# A Minibinder Against a Streptomyces Peptidoglycan-Binding Protein

The target was a peptidoglycan-binding protein from Streptomyces.

Target sequence: MAYSAASDRSACVNQVGTRVYRPSSDVQTLKIPNVLLRQGNTGACVRYAQVLLSSHLGAPGPGFVDGIFGPTTRTYVQRFQRNAGLSVDGVVGPNTWYWLMTIN

Starting binder sequence: MELVSMTKNERIFRIEKDFYIILVKRENGSIATIIAEKVDGELERLEFDPNDPRLRKAIKLSKVAKKVWDNPELFKKLAKLL

Predicted starting complex, target first:
Amino acid sequence: MAYSAASDRSACVNQVGTRVYRPSSDVQTLKIPNVLLRQGNTGACVRYAQVLLSSHLGAPGPGFVDGIFGPTTRTYVQRFQRNAGLSVDGVVGPNTWYWLMTIN
Amino acid sequence: MELVSMTKNERIFRIEKDFYIILVKRENGSIATIIAEKVDGELERLEFDPNDPRLRKAIKLSKVAKKVWDNPELFKKLAKLL
Repeated sequence: MAYSAASDRSACVNQVGTRVYRPSSDVQTLKIPNVLLRQGNTGACVRYAQVLLSSHLGAPGPGFVDGIFGPTTRTYVQRFQRNAGLSVDGVVGPNTWYWLMTIN
Repeated sequence: MELVSMTKNERIFRIEKDFYIILVKRENGSIATIIAEKVDGELERLEFDPNDPRLRKAIKLSKVAKKVWDNPELFKKLAKLL
């Protein structure tokens, strides 16, 4: 797990705030970043998502955590979504944020 | 740590006041683990450095859950050893 995950979380949520969310009535409500990320987005929340993806899947190489949501990041979001049984749309919405913020 | 809830798809442990490990079985059978602090009545995911004992305990508990989720009595016995 990358050392900078906590500082990347803070940088993201300080920009966008949080919302409370639960994917279903069977799980607890958690605070998640109040943002939707897709290819073309940049910034602190993209960087945080890339840190979380790296922790779940392993980084594809040096420079993956760059705050730029490119095609490789989209592919990794889709792989994570598939592994977690989510809709495989390559978009980091509330449901994907929730499960990215777990450990596996 | 204290087991405070066990349902079909969720098991919740309290590590210390306001700090929880939450284990969730997803629809595809995979186990996800949440380390959370209760702040103003809401759970917030905790980010830890790798040396935080709460993170280490959550990782160990996650491994136990993945092995024996479908044997609740064995799960409880093994979790008590952590």

All structures and binding outcomes described here were predicted by computation, and none was measured.

## The strand beside target T29 and K31

The variant carrying I22->L, L43->N and F48->Y was set against the starting design, and its predicted binding was superior. Binder L43 had rested on target Q28, whereas asparagine hydrogen-bonded to the backbone of target T29, touched L30 and paired backbone to backbone with K31. Binder position 22 kept its contact with target Q28, and position 48 had no lasting contact before or after. No substitution could be credited alone. All three were kept, and this variant became the reference, the best design so far, on which the next variants were built.

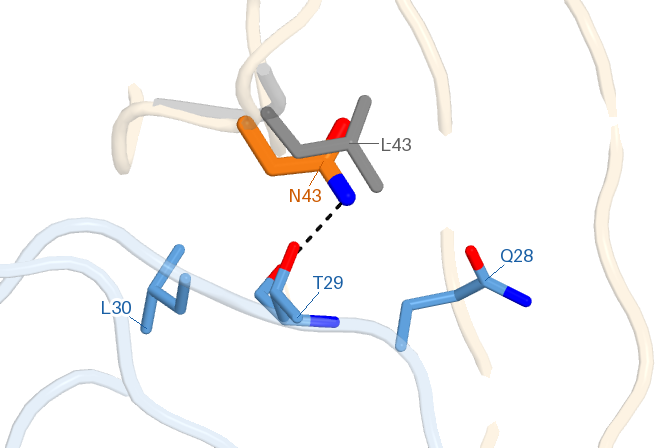
Binder L43->N beside target Q28, T29 and L30, with the old side chain in gray, the new in orange and target residues in blue. The close-ups each come from a single predicted structure, whose polar contacts are dashed; only those that persist from model to model count as bonds in the text.

Under E42->T, predicted affinity for the target went down. In the binder's fifth strand, E42 had lain against target V20 and K31 and hydrogen-bonded to T29. Threonine kept the packing but lost the bond, perhaps for lack of reach.

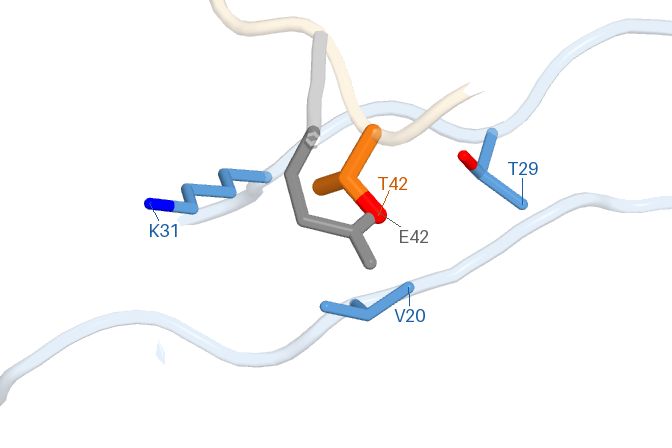
Binder E42->T with target V20, T29 and K31.

The predicted effect of E10->S with E44->M was weaker binding. Binder E10 had packed against target V27 and Q28 and hydrogen-bonded to Q28, while serine only grazed D26. Binder E44 had formed salt bridges with target R9 and K31, which uncharged methionine could not replace. Either loss could have been responsible.

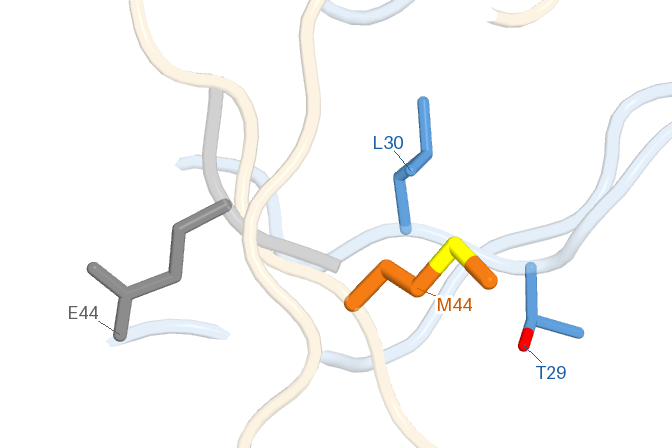
Binder E44->M near target T29 and L30, with the old binder overlaid on the new pose.

## The surface around target W99

R26->Y with E42->D was predicted to make the binder much looser than the reference. In a binder loop, tyrosine retained the arginine's contacts with target A84 and W99 and added hydrogen bonds to T102 and the W99 backbone. Binder D42 kept the charge of glutamate but, being shorter, missed target T29. The new bonds did not rescue the pair, and the contacts left the size of the decline unexplained.

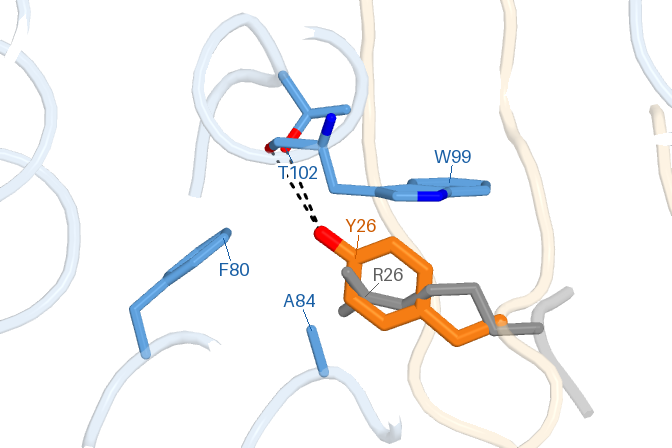
Binder R26->Y among target F80, A84, W99 and T102.

The pairing of A32->L and I34->F severely impaired predicted binding. Binder A32 had sat against target W99 and T102, and binder I34, in the fourth strand, against Y98 and T102. With both enlarged, the complex could not be placed reliably. Crowding was a plausible cause, since added hydrophobic bulk helps only where there is room for it.

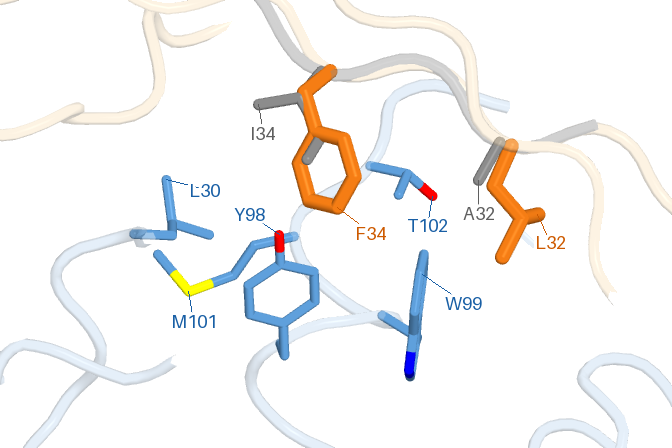
Binder I34->F and A32->L with target L30, Y98, W99, M101 and T102.

## The acidic side chains of the binder

Against the target, E47->H made for an essentially unchanged binder in the prediction, and the reference stood. The loop glutamate had packed on target A5, A6 and R9 and formed a salt bridge with R9. Histidine gave up the bridge but kept the packing, and it also touched and hydrogen-bonded to target Y48. One polar interaction apparently could stand in for another here.

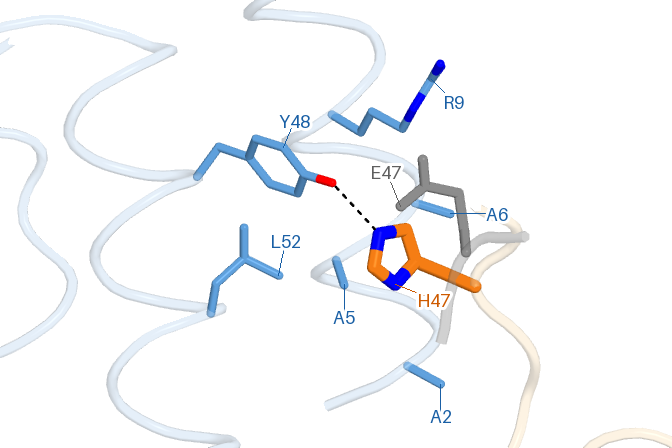
Binder E47->H with target A2, A5, A6, R9, Y48 and L52.

When the variant with E10->R and I35->V was compared with the reference, its modelled binding was inferior. Arginine at binder position 10 lost the hydrogen bonds to target Q28 and lay against D26, close to the like charge of target R22. Binder V35 still touched target I103, as isoleucine had. Lost bonds and repulsion offered an explanation, although the smaller valine may have contributed.

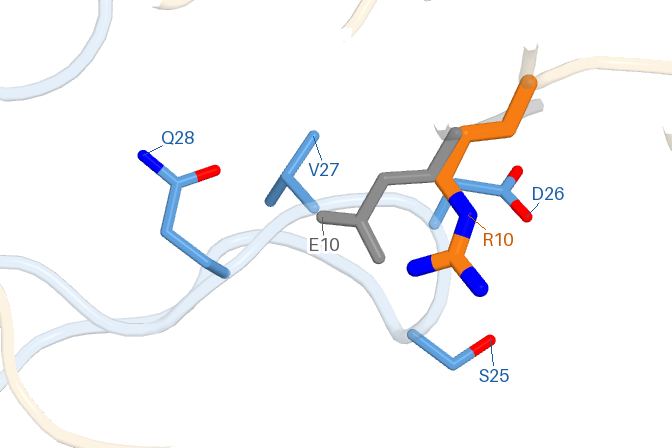
Binder E10->R beside target S25, D26, V27 and Q28.

With E42->K, computed affinity fell. Lysine, like threonine, preserved the packing on target V20 and K31 without the hydrogen bond to T29, and it put a positive charge near K31. The two single substitutions suggested that packing alone did not account for the value of glutamate here.

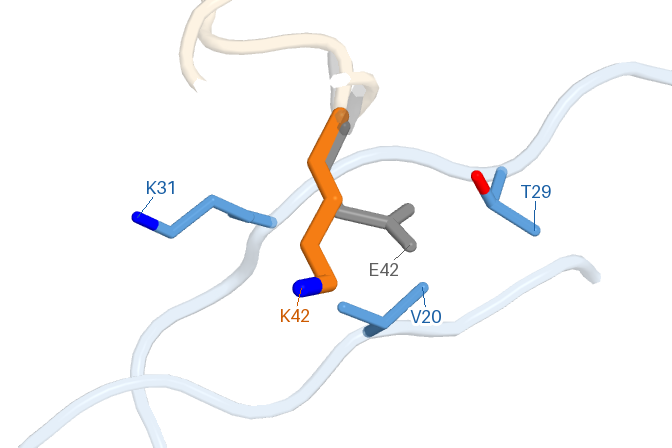
Binder E42->K with target V20, T29 and K31.

## The nonpolar contacts and their polar rim

The expected effect of V24->P was stronger binding, and this variant became the reference. In the binder's third strand, proline touched target V27 and W99, just as valine had. Elsewhere, binder N9 gained contact with target D26 and binder I34 with L30, while binder E10 and L22 lost some of their hold on Q28. Proline restricts the backbone and may have adjusted how the sheet sat, but its own contacts did not explain the gain.

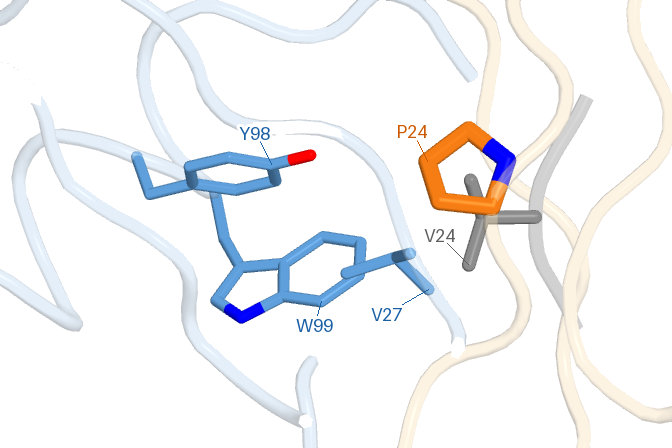
Binder V24->P against target V27, Y98 and W99.

A32->S with T33->N was computed to give a far looser binder than the reference. Binder S32 stayed against target W99 and T102 and added a hydrogen bond to T102. Binder N33 preserved the threonine's packing and backbone hydrogen bond with target I103. The contacts thus gave no evident reason for the decline, though burying more polar groups on this surface may have been costly.

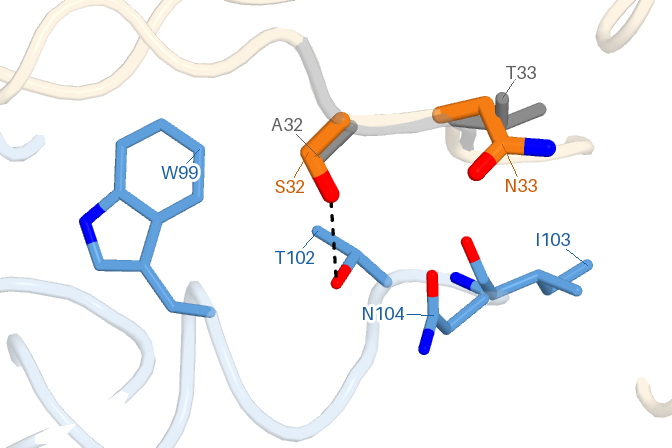
Binder A32->S and T33->N with target W99, T102, I103 and N104.

Together, E44->M and E47->Q impaired predicted binding. The binder's glutamates had formed salt bridges, E44 with target K31 and E47 with target R9, and neither neutral replacement held any lasting contact. Binder N43 also lost its backbone pairing with target K31, suggesting that this whole edge had loosened.

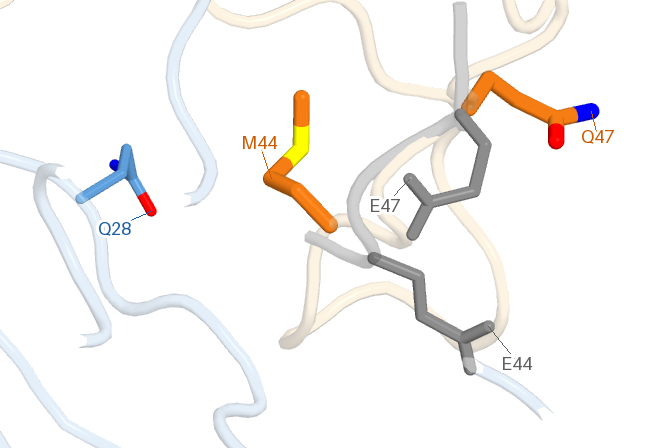
Binder E47->Q and E44->M with target Q28, the old binder overlaid on the new pose.

The combination of P24->K, A32->I and E44->N made for a much worse binder in the prediction. The pose shifted. Binder K24 left target V27 and W99 for D26 and Q28, binder I32 lay on V27 and W99 and no longer on T102, and binder N44 touched target K31 without a salt bridge. A new bridge from binder R26 to target D26 did not compensate. The larger side chains at 24 and 32 may have displaced the binder.

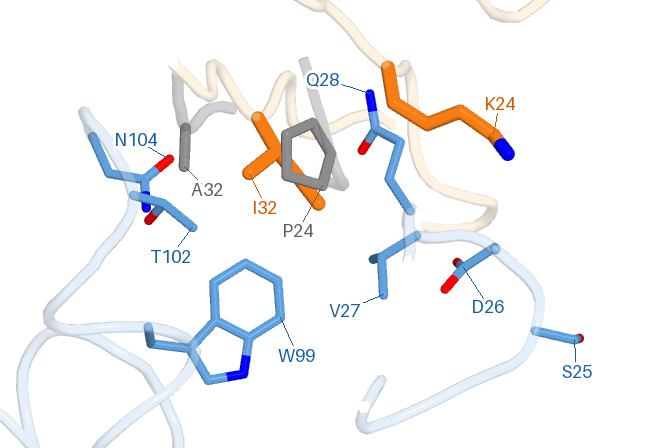
Binder A32->I and P24->K with target S25, D26, V27, Q28, W99, T102 and N104.

The variant bearing A32->K and E47->K was set against the reference, and its predicted binding was far inferior. No dependable pose emerged. One lysine replaced the small alanine facing target W99 and T102, and the other reversed the charge that had paired with target R9. Crowding and repulsion were both plausible but could not be separated.

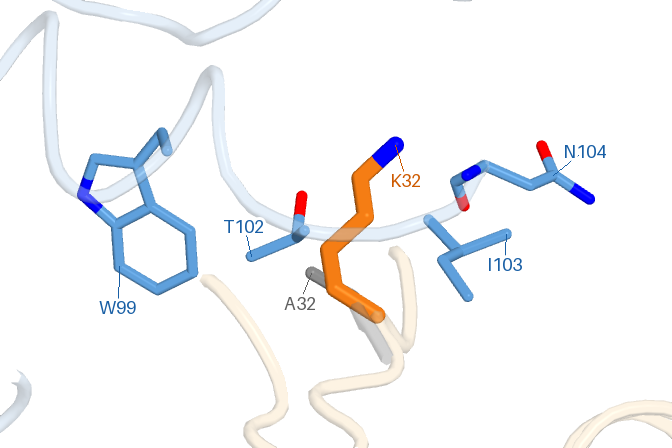
Binder A32->K with target W99, T102, I103 and N104.

## The contacts near target R9, Q28 and A84

Under E42->G and E47->S, modelled affinity went down. Binder G42 gave up the packing on target V20 and K31 and only brushed T29. Binder S47 lost the bonds to target R9 and Y48 and scarcely reached A5, A6 and R9. Both replacements seemed too small to span the gap.

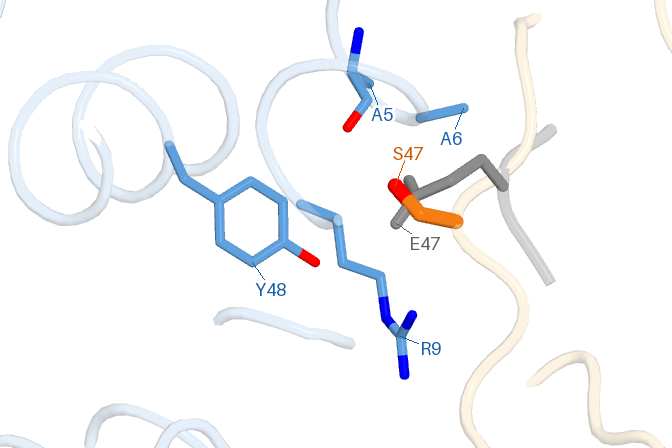
Binder E47->S near target A5, A6, R9 and Y48.

The expected effect of L22->E was that binding became weaker. Leucine in the binder's third strand had by now only grazed target Q28, whereas glutamate packed against it. Binder E10 gained a hydrogen bond to target Q28, and binder E42 lost its bond to T29. These exchanges explained little, but partly burying a charge without a counter-charge may have carried a penalty.

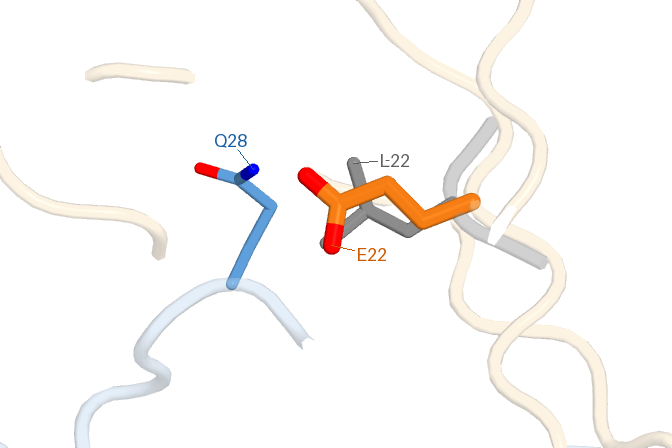
Binder L22->E beside target Q28.

E10->Q with E47->D was predicted to leave the binder neither tighter nor looser, and the reference was retained. Binder Q10 reproduced the packing on target V27 and Q28 and the hydrogen bond to the Q28 backbone, suggesting that charge was dispensable there. Binder D47 kept the salt bridge with target R9 and bonded to the backbone of A6 in place of target Y48. The bond from binder E42 to target T29 disappeared, so it was apparently not essential in every setting.

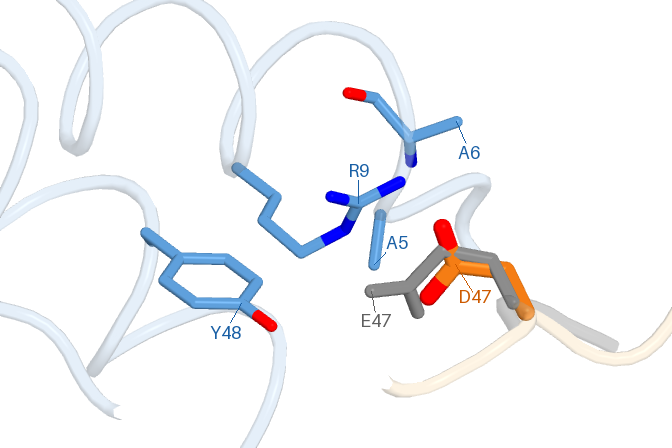
Binder E47->D with target A5, A6, R9 and Y48.

Together, N43->L and V64->L improved predicted binding, and this variant became the reference. Restoring leucine at binder position 43 traded the hydrogen bonds with target T29 and K31 for packing on Q28. Binder L22 also settled against target Q28, and binder T7 against D26. Position 64, in the binder's helix, had no persistent target contact with either residue, so any effect was presumably indirect. Neither substitution was isolated, but the asparagine's bonds were evidently not required.

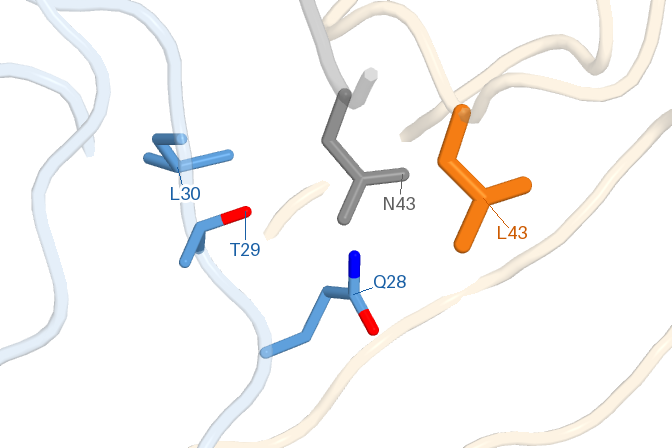
Binder N43->L beside target Q28, T29 and L30.

Against the target, R26->A, L43->N and E44->Q made for a far worse binder by prediction. Binder A26 still touched target W99 but lost the arginine's contact with A84 and hydrogen bond to N104. Binder Q44 exchanged the salt bridge with target K31 for a hydrogen bond, and binder N43 recovered its bonds to T29 and K31. Since earlier references had carried N43, the other two substitutions were the likelier causes.

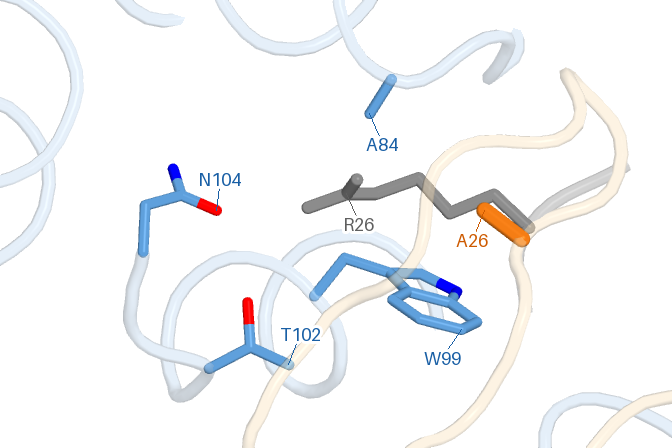
Binder R26->A with target A84, W99, T102 and N104.

## What the target wants from a binder

The best design overall carried I22->L, V24->P, F48->Y and V64->L, with position 43 back at its original leucine. Its interface was modelled with confidence, and it was predicted to bind far better than the starting design.

Final binder sequence: MELVSMTKNERIFRIEKDFYILLPKRENGSIATIIAEKVDGELERLEYDPNDPRLRKAIKLSKLAKKVWDNPELFKKLAKLL

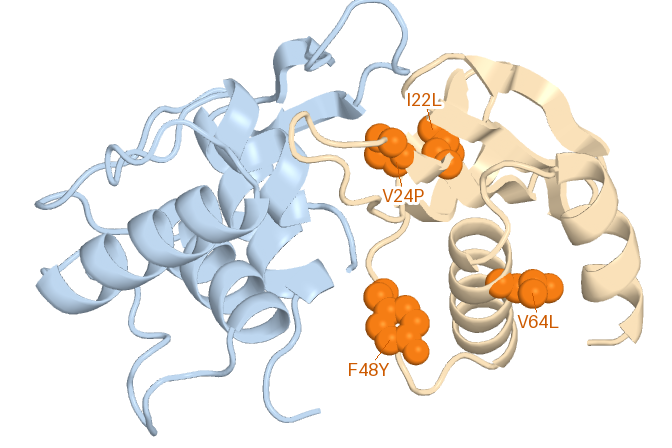
The final complex, with the target in pale blue, the binder in pale orange and side chains differing from the start as orange spheres.

The predictions favored compact, nonpolar side chains against target W99 and T102: proline at binder position 24 and alanine at 32, with I34 alongside. Every variant that replaced A32 fared far worse, as did both that replaced binder R26, although each carried other substitutions. Binder T33, I35, Y48 and I59 lay against target I103, with T33 adding a backbone hydrogen bond.

Along target D26 to Q28, the favored arrangement was hydrogen bonding from binder T7 and N9, glutamate or glutamine at 10, and leucines at 22 and 43. Near target K31, the predictions preferred glutamate at binder positions 42 and 44, although E42 had no steady contact in the final model. Binder position 47 accepted glutamate, aspartate or histidine, each reaching target A5 and A6 and making a polar bond nearby.

The predictions disfavored added bulk or polarity around binder position 32, a negative charge at 22, positive charges at 10, 42 or 47, and loss of the acid at 44, though only positions 22 and 42 showed this through single substitutions. Additional hydrogen bonds were not in themselves a sign of a better design.